# A minibinder against the IS66 accessory protein TnpB

The target is TnpB, an accessory protein of an IS66 family insertion sequence from Fundicoccus culcitae. The site is a largely hydrophobic face of its strands, flanked by helices and charged loops. A 71-residue minibinder covers it with a helix, a strand that pairs with the target's sheet, and a loop forming its tail.

Target sequence: MIDFTVPETLYLMPRYSPANQDRQRLCTLIQSSSAFKPDHTAAYLFCNSRRNILRIIYWDGFRFTDLVYRLERGGFVWPYTEPKFMEISLQQLERLLRGDTLNPPLETSYIFNK

Starting binder: MSEEEIESAIRFAFRLARVLSKIFPGIKVHLVQRDPNDDVVLYAVVDADSLTYSVHPASDFDESDFSFDDD

Nothing here has been tested at the bench, so all structures and effects on binding are a model's predictions. Each candidate is built on the working design, the best so far, and compared with it. Changes are always in the binder, and the residues they touch belong to the target.

## The helix and the tail

The first candidate changes phenylalanine 12 to tyrosine and phenylalanine 68 to tyrosine. Phe12, on the helix, sits among the target's Leu10, Ala43, Ile56, Tyr58 and Leu67, while Phe68, in the tail, lies against Phe46, Ile53 and Arg55. The pair ranks far worse, and the model cannot place the binder reliably. Burying a hydroxyl in a greasy pocket may be costly, though either change could be responsible.

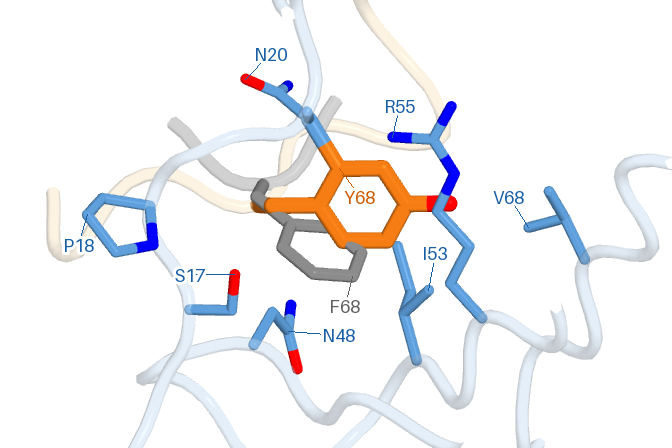
Phenylalanine 68 to tyrosine near the target's Asn48, Ile53 and Arg55, with the old side chain gray, the new one orange and target residues blue. These views use one predicted model apiece and draw its polar contacts as dashes; the discussion ignores those that don't recur across predictions.

Phenylalanine 68 to methionine, on its own, replaces that same ring beside the target's Ile53 and Arg55. Predicted affinity is about unchanged, and the starting design stays. The methionine finds no lasting partner, which suggests the ring contributes less than its broad contact implies.

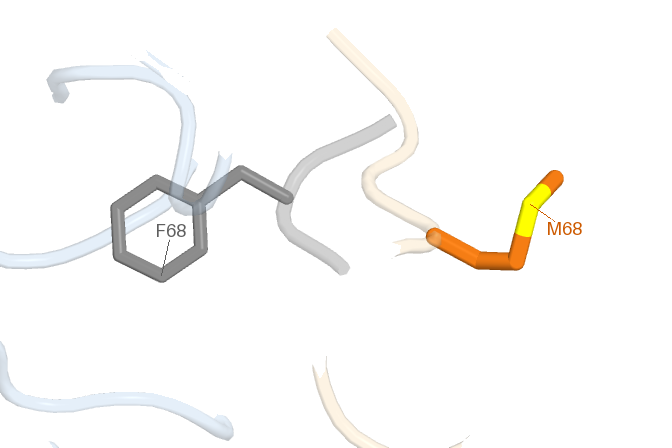
Phenylalanine 68 to methionine, with no target residue close enough to draw.

Next, aspartate 65 to isoleucine accompanies phenylalanine 68 to threonine. Asp65 makes a backbone hydrogen bond to the target's Arg70, and Phe68 still lies by Ile53. This candidate comes out ahead in the prediction and becomes the working design. Ile65 rests on the target's Val68, and Thr68 touches Ile53 while making a backbone hydrogen bond to Arg50. The binder's Phe66 also shifts from Arg70 toward Ala19, Asn20 and Arg55, so the gain may reflect a reseated tail more than either side chain.

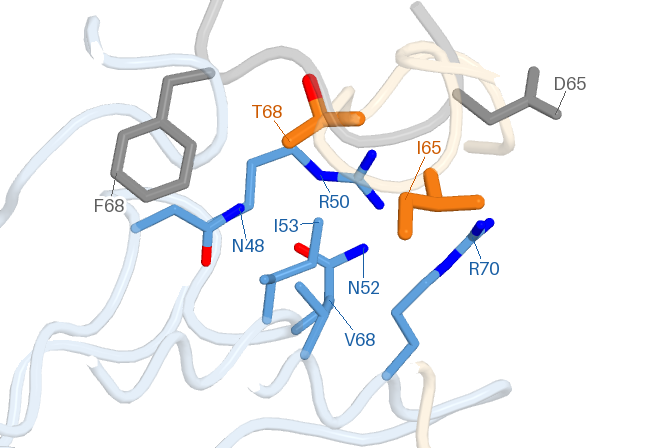
Aspartate 65 to isoleucine and phenylalanine 68 to threonine, with the target's Arg50, Ile53, Val68 and Arg70.

## The paired strand and the loops

On the strand, lysine 28 to arginine comes with arginine 34 to phenylalanine. Lys28 pairs through its backbone with the target's Arg70, and Arg34 forms a salt bridge with Asp66 while lying against the like-charged Arg23. By the model, this binder is far less likely to bind, and it has no dependable placement. Losing the salt bridge may outweigh any relief of repulsion, but the changes are not separated.

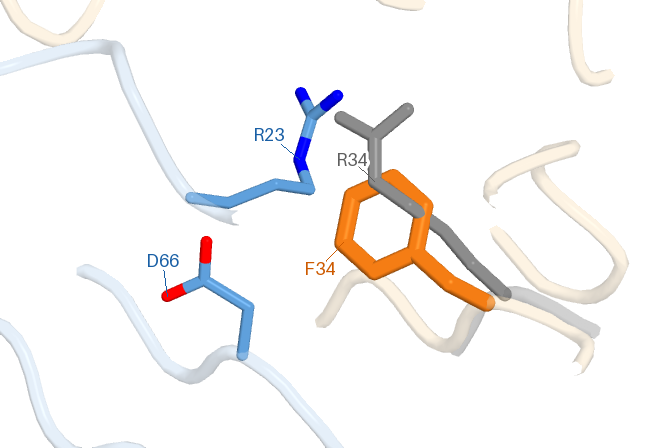
Arginine 34 to phenylalanine beside the target's Arg23 and Asp66.

Another candidate combines histidine 30 to tyrosine with aspartate 38 to glycine. His30 pairs backbone to backbone with the target's Val68, and Asp38, in a loop, forms a salt bridge with Arg23. Predicted affinity increases, and both changes are carried forward. Tyr30 keeps the pairing and lays its ring on Val68, whereas Gly38 has no regular partner. Covering the valine plausibly helps, although the glycine may contribute too, and the lost salt bridge appears dispensable.

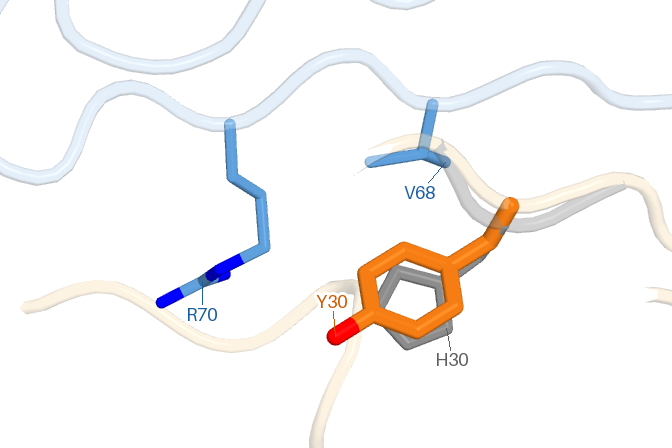
Histidine 30 to tyrosine, with the target's Val68 and Arg70.

Back in the tail, threonine 68 to methionine replaces a residue that now only grazes the target around Asn48, Arg50 and Ile53. The candidate ranks about level, so threonine stays. Methionine merely brushes Arg50, Asn52 and Arg70, again suggesting that this position has little grip.

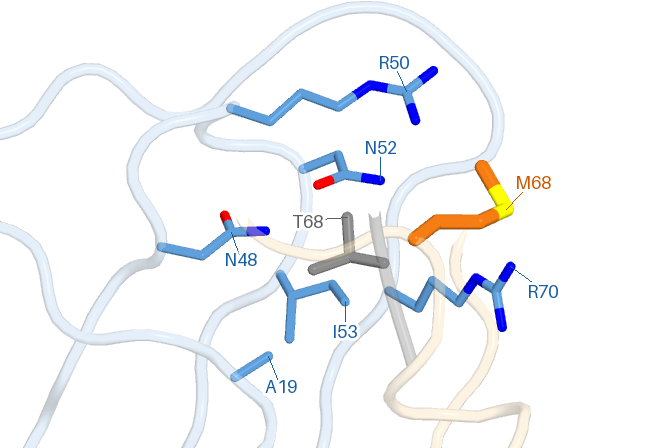
Threonine 68 to methionine among the target's Arg50, Asn52, Ile53 and Arg70.

Valine 32 to leucine and arginine 34 to lysine both alter partners of the target's Asp66, which Val32 holds through its backbone and Arg34 through a salt bridge. The result ranks far lower, with no trustworthy docking. Both changes look conservative, but leucine favors a strand less than valine does, and lysine lacks arginine's forked hydrogen-bonding group. Either could matter.

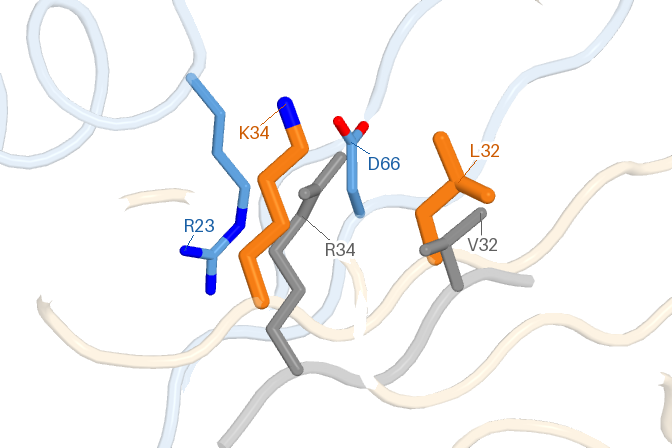
Valine 32 to leucine and arginine 34 to lysine, with the target's Arg23 and Asp66.

Isoleucine 65 to tyrosine is then paired with aspartate 69 to histidine. In the working design, Ile65 makes a backbone hydrogen bond to the target's Arg70, and Asp69 has a salt bridge with Arg50. This pair comes out far behind in the prediction, and the binder's position becomes uncertain. Removing an acid beside a basic loop is one possible cause, and the bulk of tyrosine is another.

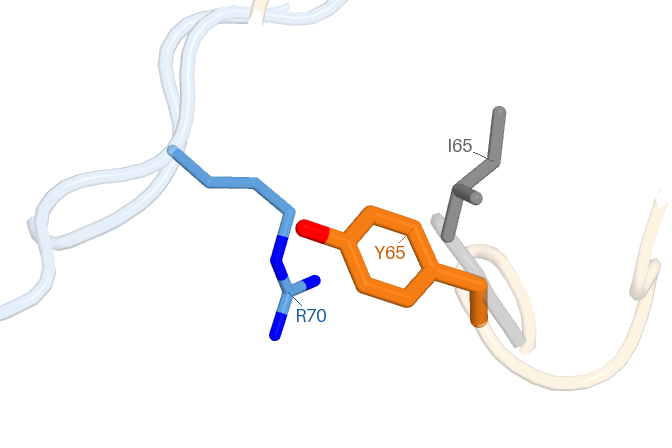
Isoleucine 65 to tyrosine, overlaid on the earlier pose near the target's Arg70.

## Along the binder's helix

Valine 19 to alanine shortens a side chain that rests on Leu90 and Glu94 in a target helix. Predicted affinity decreases sharply. Alanine loses Leu90 and scarcely reaches Glu94. Since this is the only change, it makes a good case that the position needs enough hydrocarbon to fill the space between the helices.

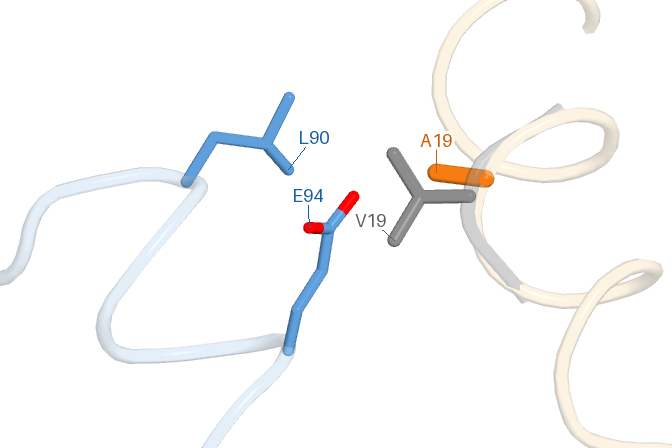
Valine 19 to alanine opposite the target's Leu90 and Glu94.

The next candidate has arginine 11 to lysine and phenylalanine 12 to tryptophan. Arg11 has no persistent contact, while Phe12 fills the pocket around the target's Leu10, Ile56, Tyr58 and Leu67. It ranks far worse, and the model settles on no convincing complex. Tryptophan is the likelier culprit, since its double ring may not fit, but it is not tried alone.

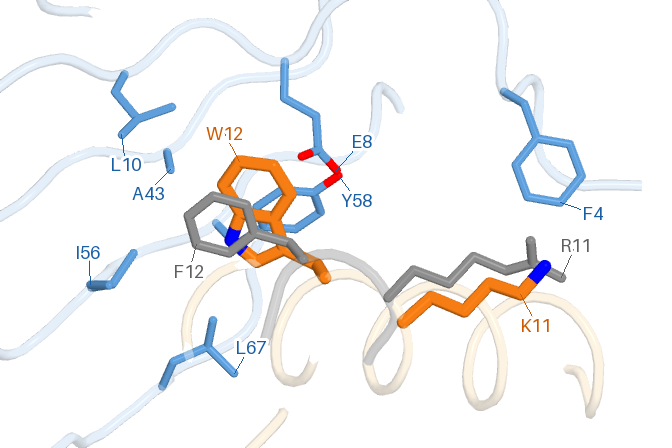
Arginine 11 to lysine and phenylalanine 12 to tryptophan, overlaid on the earlier pose by the target's Leu10, Ile56, Tyr58 and Leu67.

Glutamate 7 to methionine comes with phenylalanine 12 to valine, again combining a residue free of the target with the pocket's occupant. The model finds this binder much less likely to bind. Met7 stays out of contact, and Val12 reaches Pro7, Tyr58 and Leu67 but loses Leu10, Ala43 and Ile56. The pocket is probably underfilled. Smaller, larger and more polar replacements for Phe12 have now fared badly, though always alongside another change.

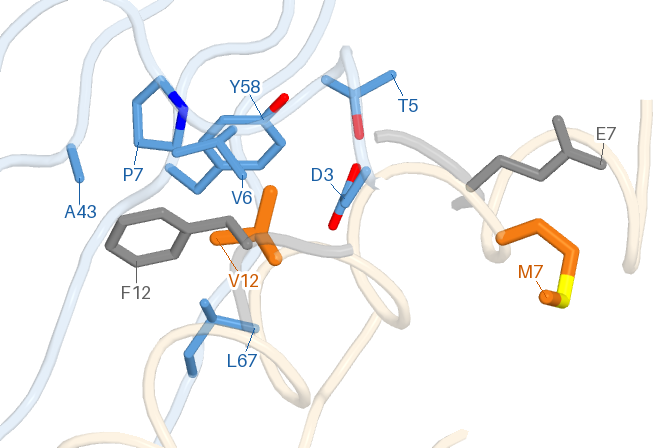
Glutamate 7 to methionine and phenylalanine 12 to valine, with the target's Pro7, Ala43, Tyr58 and Leu67.

Alanine 9 to methionine and isoleucine 23 to alanine act at opposite ends of the helix. Ala9 fits against the target's Tyr58 and Thr65, and Ile23 against Leu97 and Arg98. Together they rank far lower. Met9 keeps only Thr65, Ala23 keeps only Arg98, and the binder's Ser8 loses its hydrogen bond to Tyr58. Crowding at one end, lost packing at the other, or both could explain it.

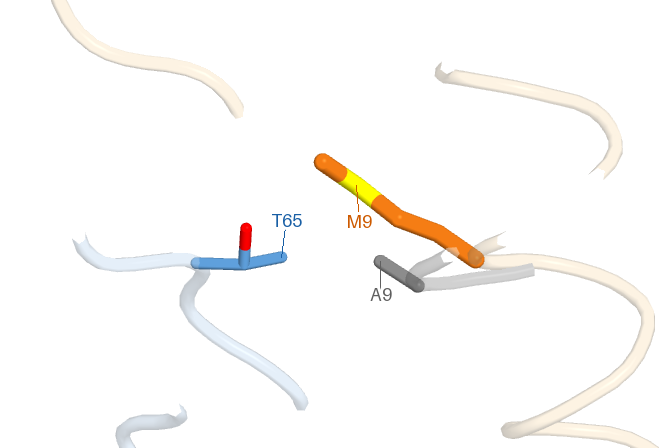
Alanine 9 to methionine beside the target's Thr65.

## Where helix and strand meet the target

Valine 19 to leucine and leucine 31 to phenylalanine enlarge two hydrophobic residues. Val19 touches the target's Leu90 and Glu94, and Leu31 lies on Thr65 and Leu67. The candidate comes out behind in the prediction. Both new side chains keep the same partners, so the contacts offer no clear explanation.

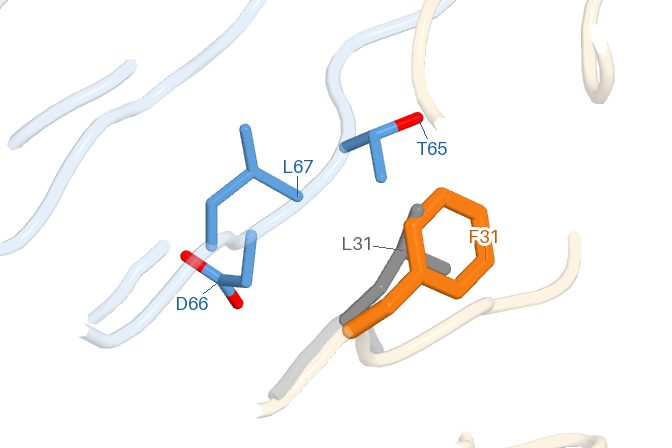
Leucine 31 to phenylalanine over the target's Thr65, Asp66 and Leu67.

Phenylalanine 24 to leucine is tried with lysine 28 to glutamate. Phe24, just past the helix, leans on the target's Leu71 and Phe76, and Lys28 now has a salt bridge with Glu72 besides its backbone pairing. Predicted affinity decreases steeply, leaving no reliable binding arrangement. Glutamate would face another acid, and leucine would cover less of the hydrophobic patch, so both are suspects.

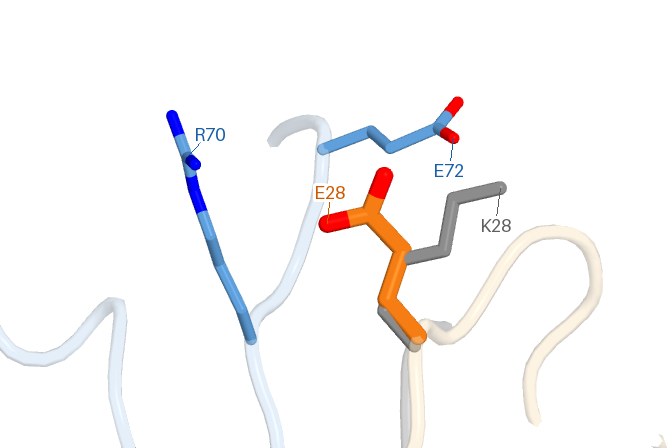
Lysine 28 to glutamate near the target's Arg70 and Glu72.

Isoleucine 23 to tyrosine alters the residue lying against the target's Leu97 and Arg98. The model rates this candidate more likely to bind, and it becomes the working design. Tyr23 packs against Glu94 and Arg98 and hydrogen bonds to Glu94, while the binder's Leu20 picks up Leu97. Tyrosine seems suited to this rim, where its ring can lie along long charged side chains and its hydroxyl can find a polar partner.

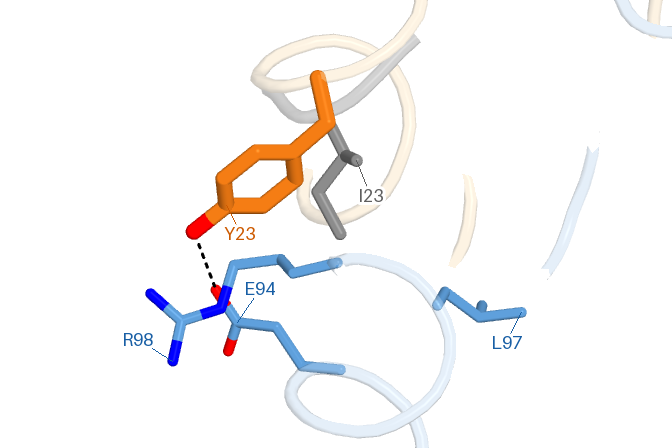
Isoleucine 23 to tyrosine, with the target's Glu94, Leu97 and Arg98.

## The edges of the interface

Isoleucine 65 to proline changes the tail residue whose backbone hydrogen bonds to the target's Arg70. It ranks far worse, and the model no longer docks the binder with any certainty. Proline has no amide hydrogen and restricts the backbone, so it may break that bond or misdirect the tail.

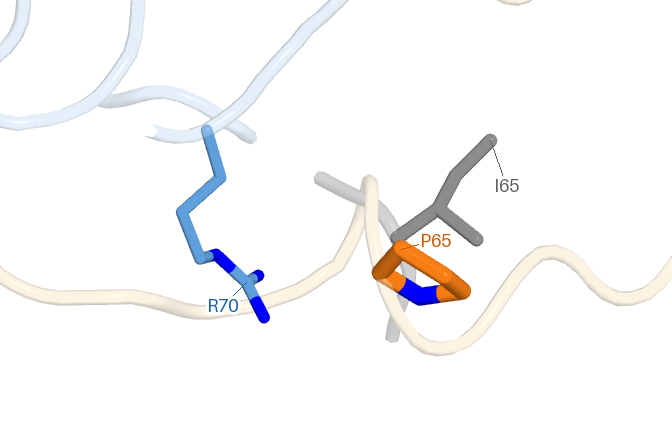
Isoleucine 65 to proline next to the target's Arg70.

Valine 19 to isoleucine adds a carbon to a side chain now resting on the target's Glu94. Predicted affinity holds about steady, and valine is retained. Isoleucine makes the same contact, suggesting that a similarly branched residue fits but finds nothing more to hold.

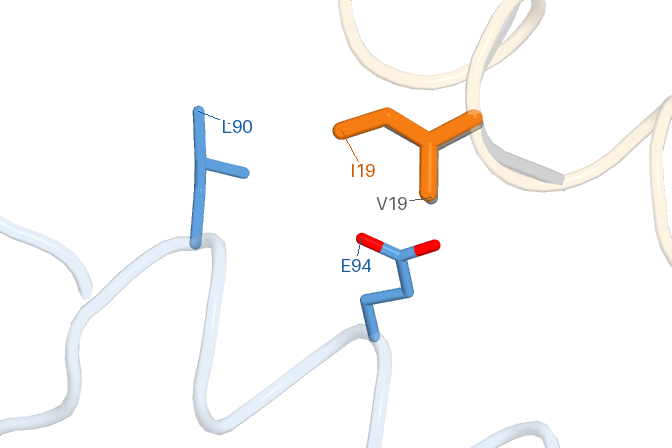
Valine 19 to isoleucine facing the target's Leu90 and Glu94.

Glutamate 5 to arginine is then combined with valine 19 to isoleucine. Glu5 holds the target's Arg63 through a salt bridge and a backbone hydrogen bond, and Val19 touches Glu94. This candidate comes out well behind in the prediction. Arg5 leaves Arg63 for Asp60 and Phe62, Ile19 moves to Leu97, and the binder's Arg15 and Lys22 lose their salt bridges to Glu8 and Glu94. Because Ile19 alone is neutral, the charge reversal probably causes the loss, perhaps by displacing the helix.

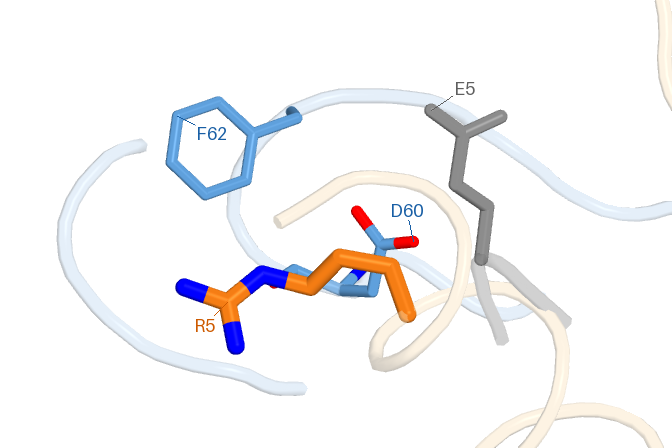
Glutamate 5 to arginine, with the target's Asp60 and Phe62.

## What the target wants

The best design carries isoleucine 23 to tyrosine, histidine 30 to tyrosine, aspartate 38 to glycine, aspartate 65 to isoleucine and phenylalanine 68 to threonine. It ranks far higher than the start, and the model is confident of its interface.

Final binder: MSEEEIESAIRFAFRLARVLSKYFPGIKVYLVQRDPNGDVVLYAVVDADSLTYSVHPASDFDESIFSTDDD

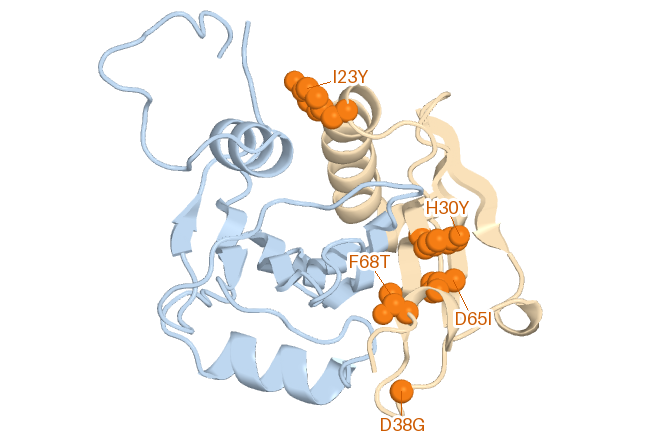
The final complex, with the target pale blue, the binder pale orange and the side chains that differ from the start as orange spheres.

On the binder's helix, the predictions favor phenylalanine at 12 in the pocket around the target's Ile56, Tyr58 and Leu67, valine or isoleucine at 19, and tyrosine at 23 against Glu94 and Arg98. They also favor an acid at 5, facing Arg63. Ala9 and Phe24 look worth keeping, though neither is changed alone.

The binder's strand pairs with the target's Asp66, Val68 and Arg70, and the preferred version has Lys28, Tyr30, Leu31, Val32 and Arg34, on evidence from paired changes. In the tail, Ile65 holds the target's Arg70 through its backbone and Phe66 supplies much of the packing, while position 68 appears more forgiving.

The model most clearly disfavors alanine at 19 and proline at 65. Resizing the ring at 12, adding a hydroxyl to it, or reversing the charge at 5 or 28 also looks best avoided.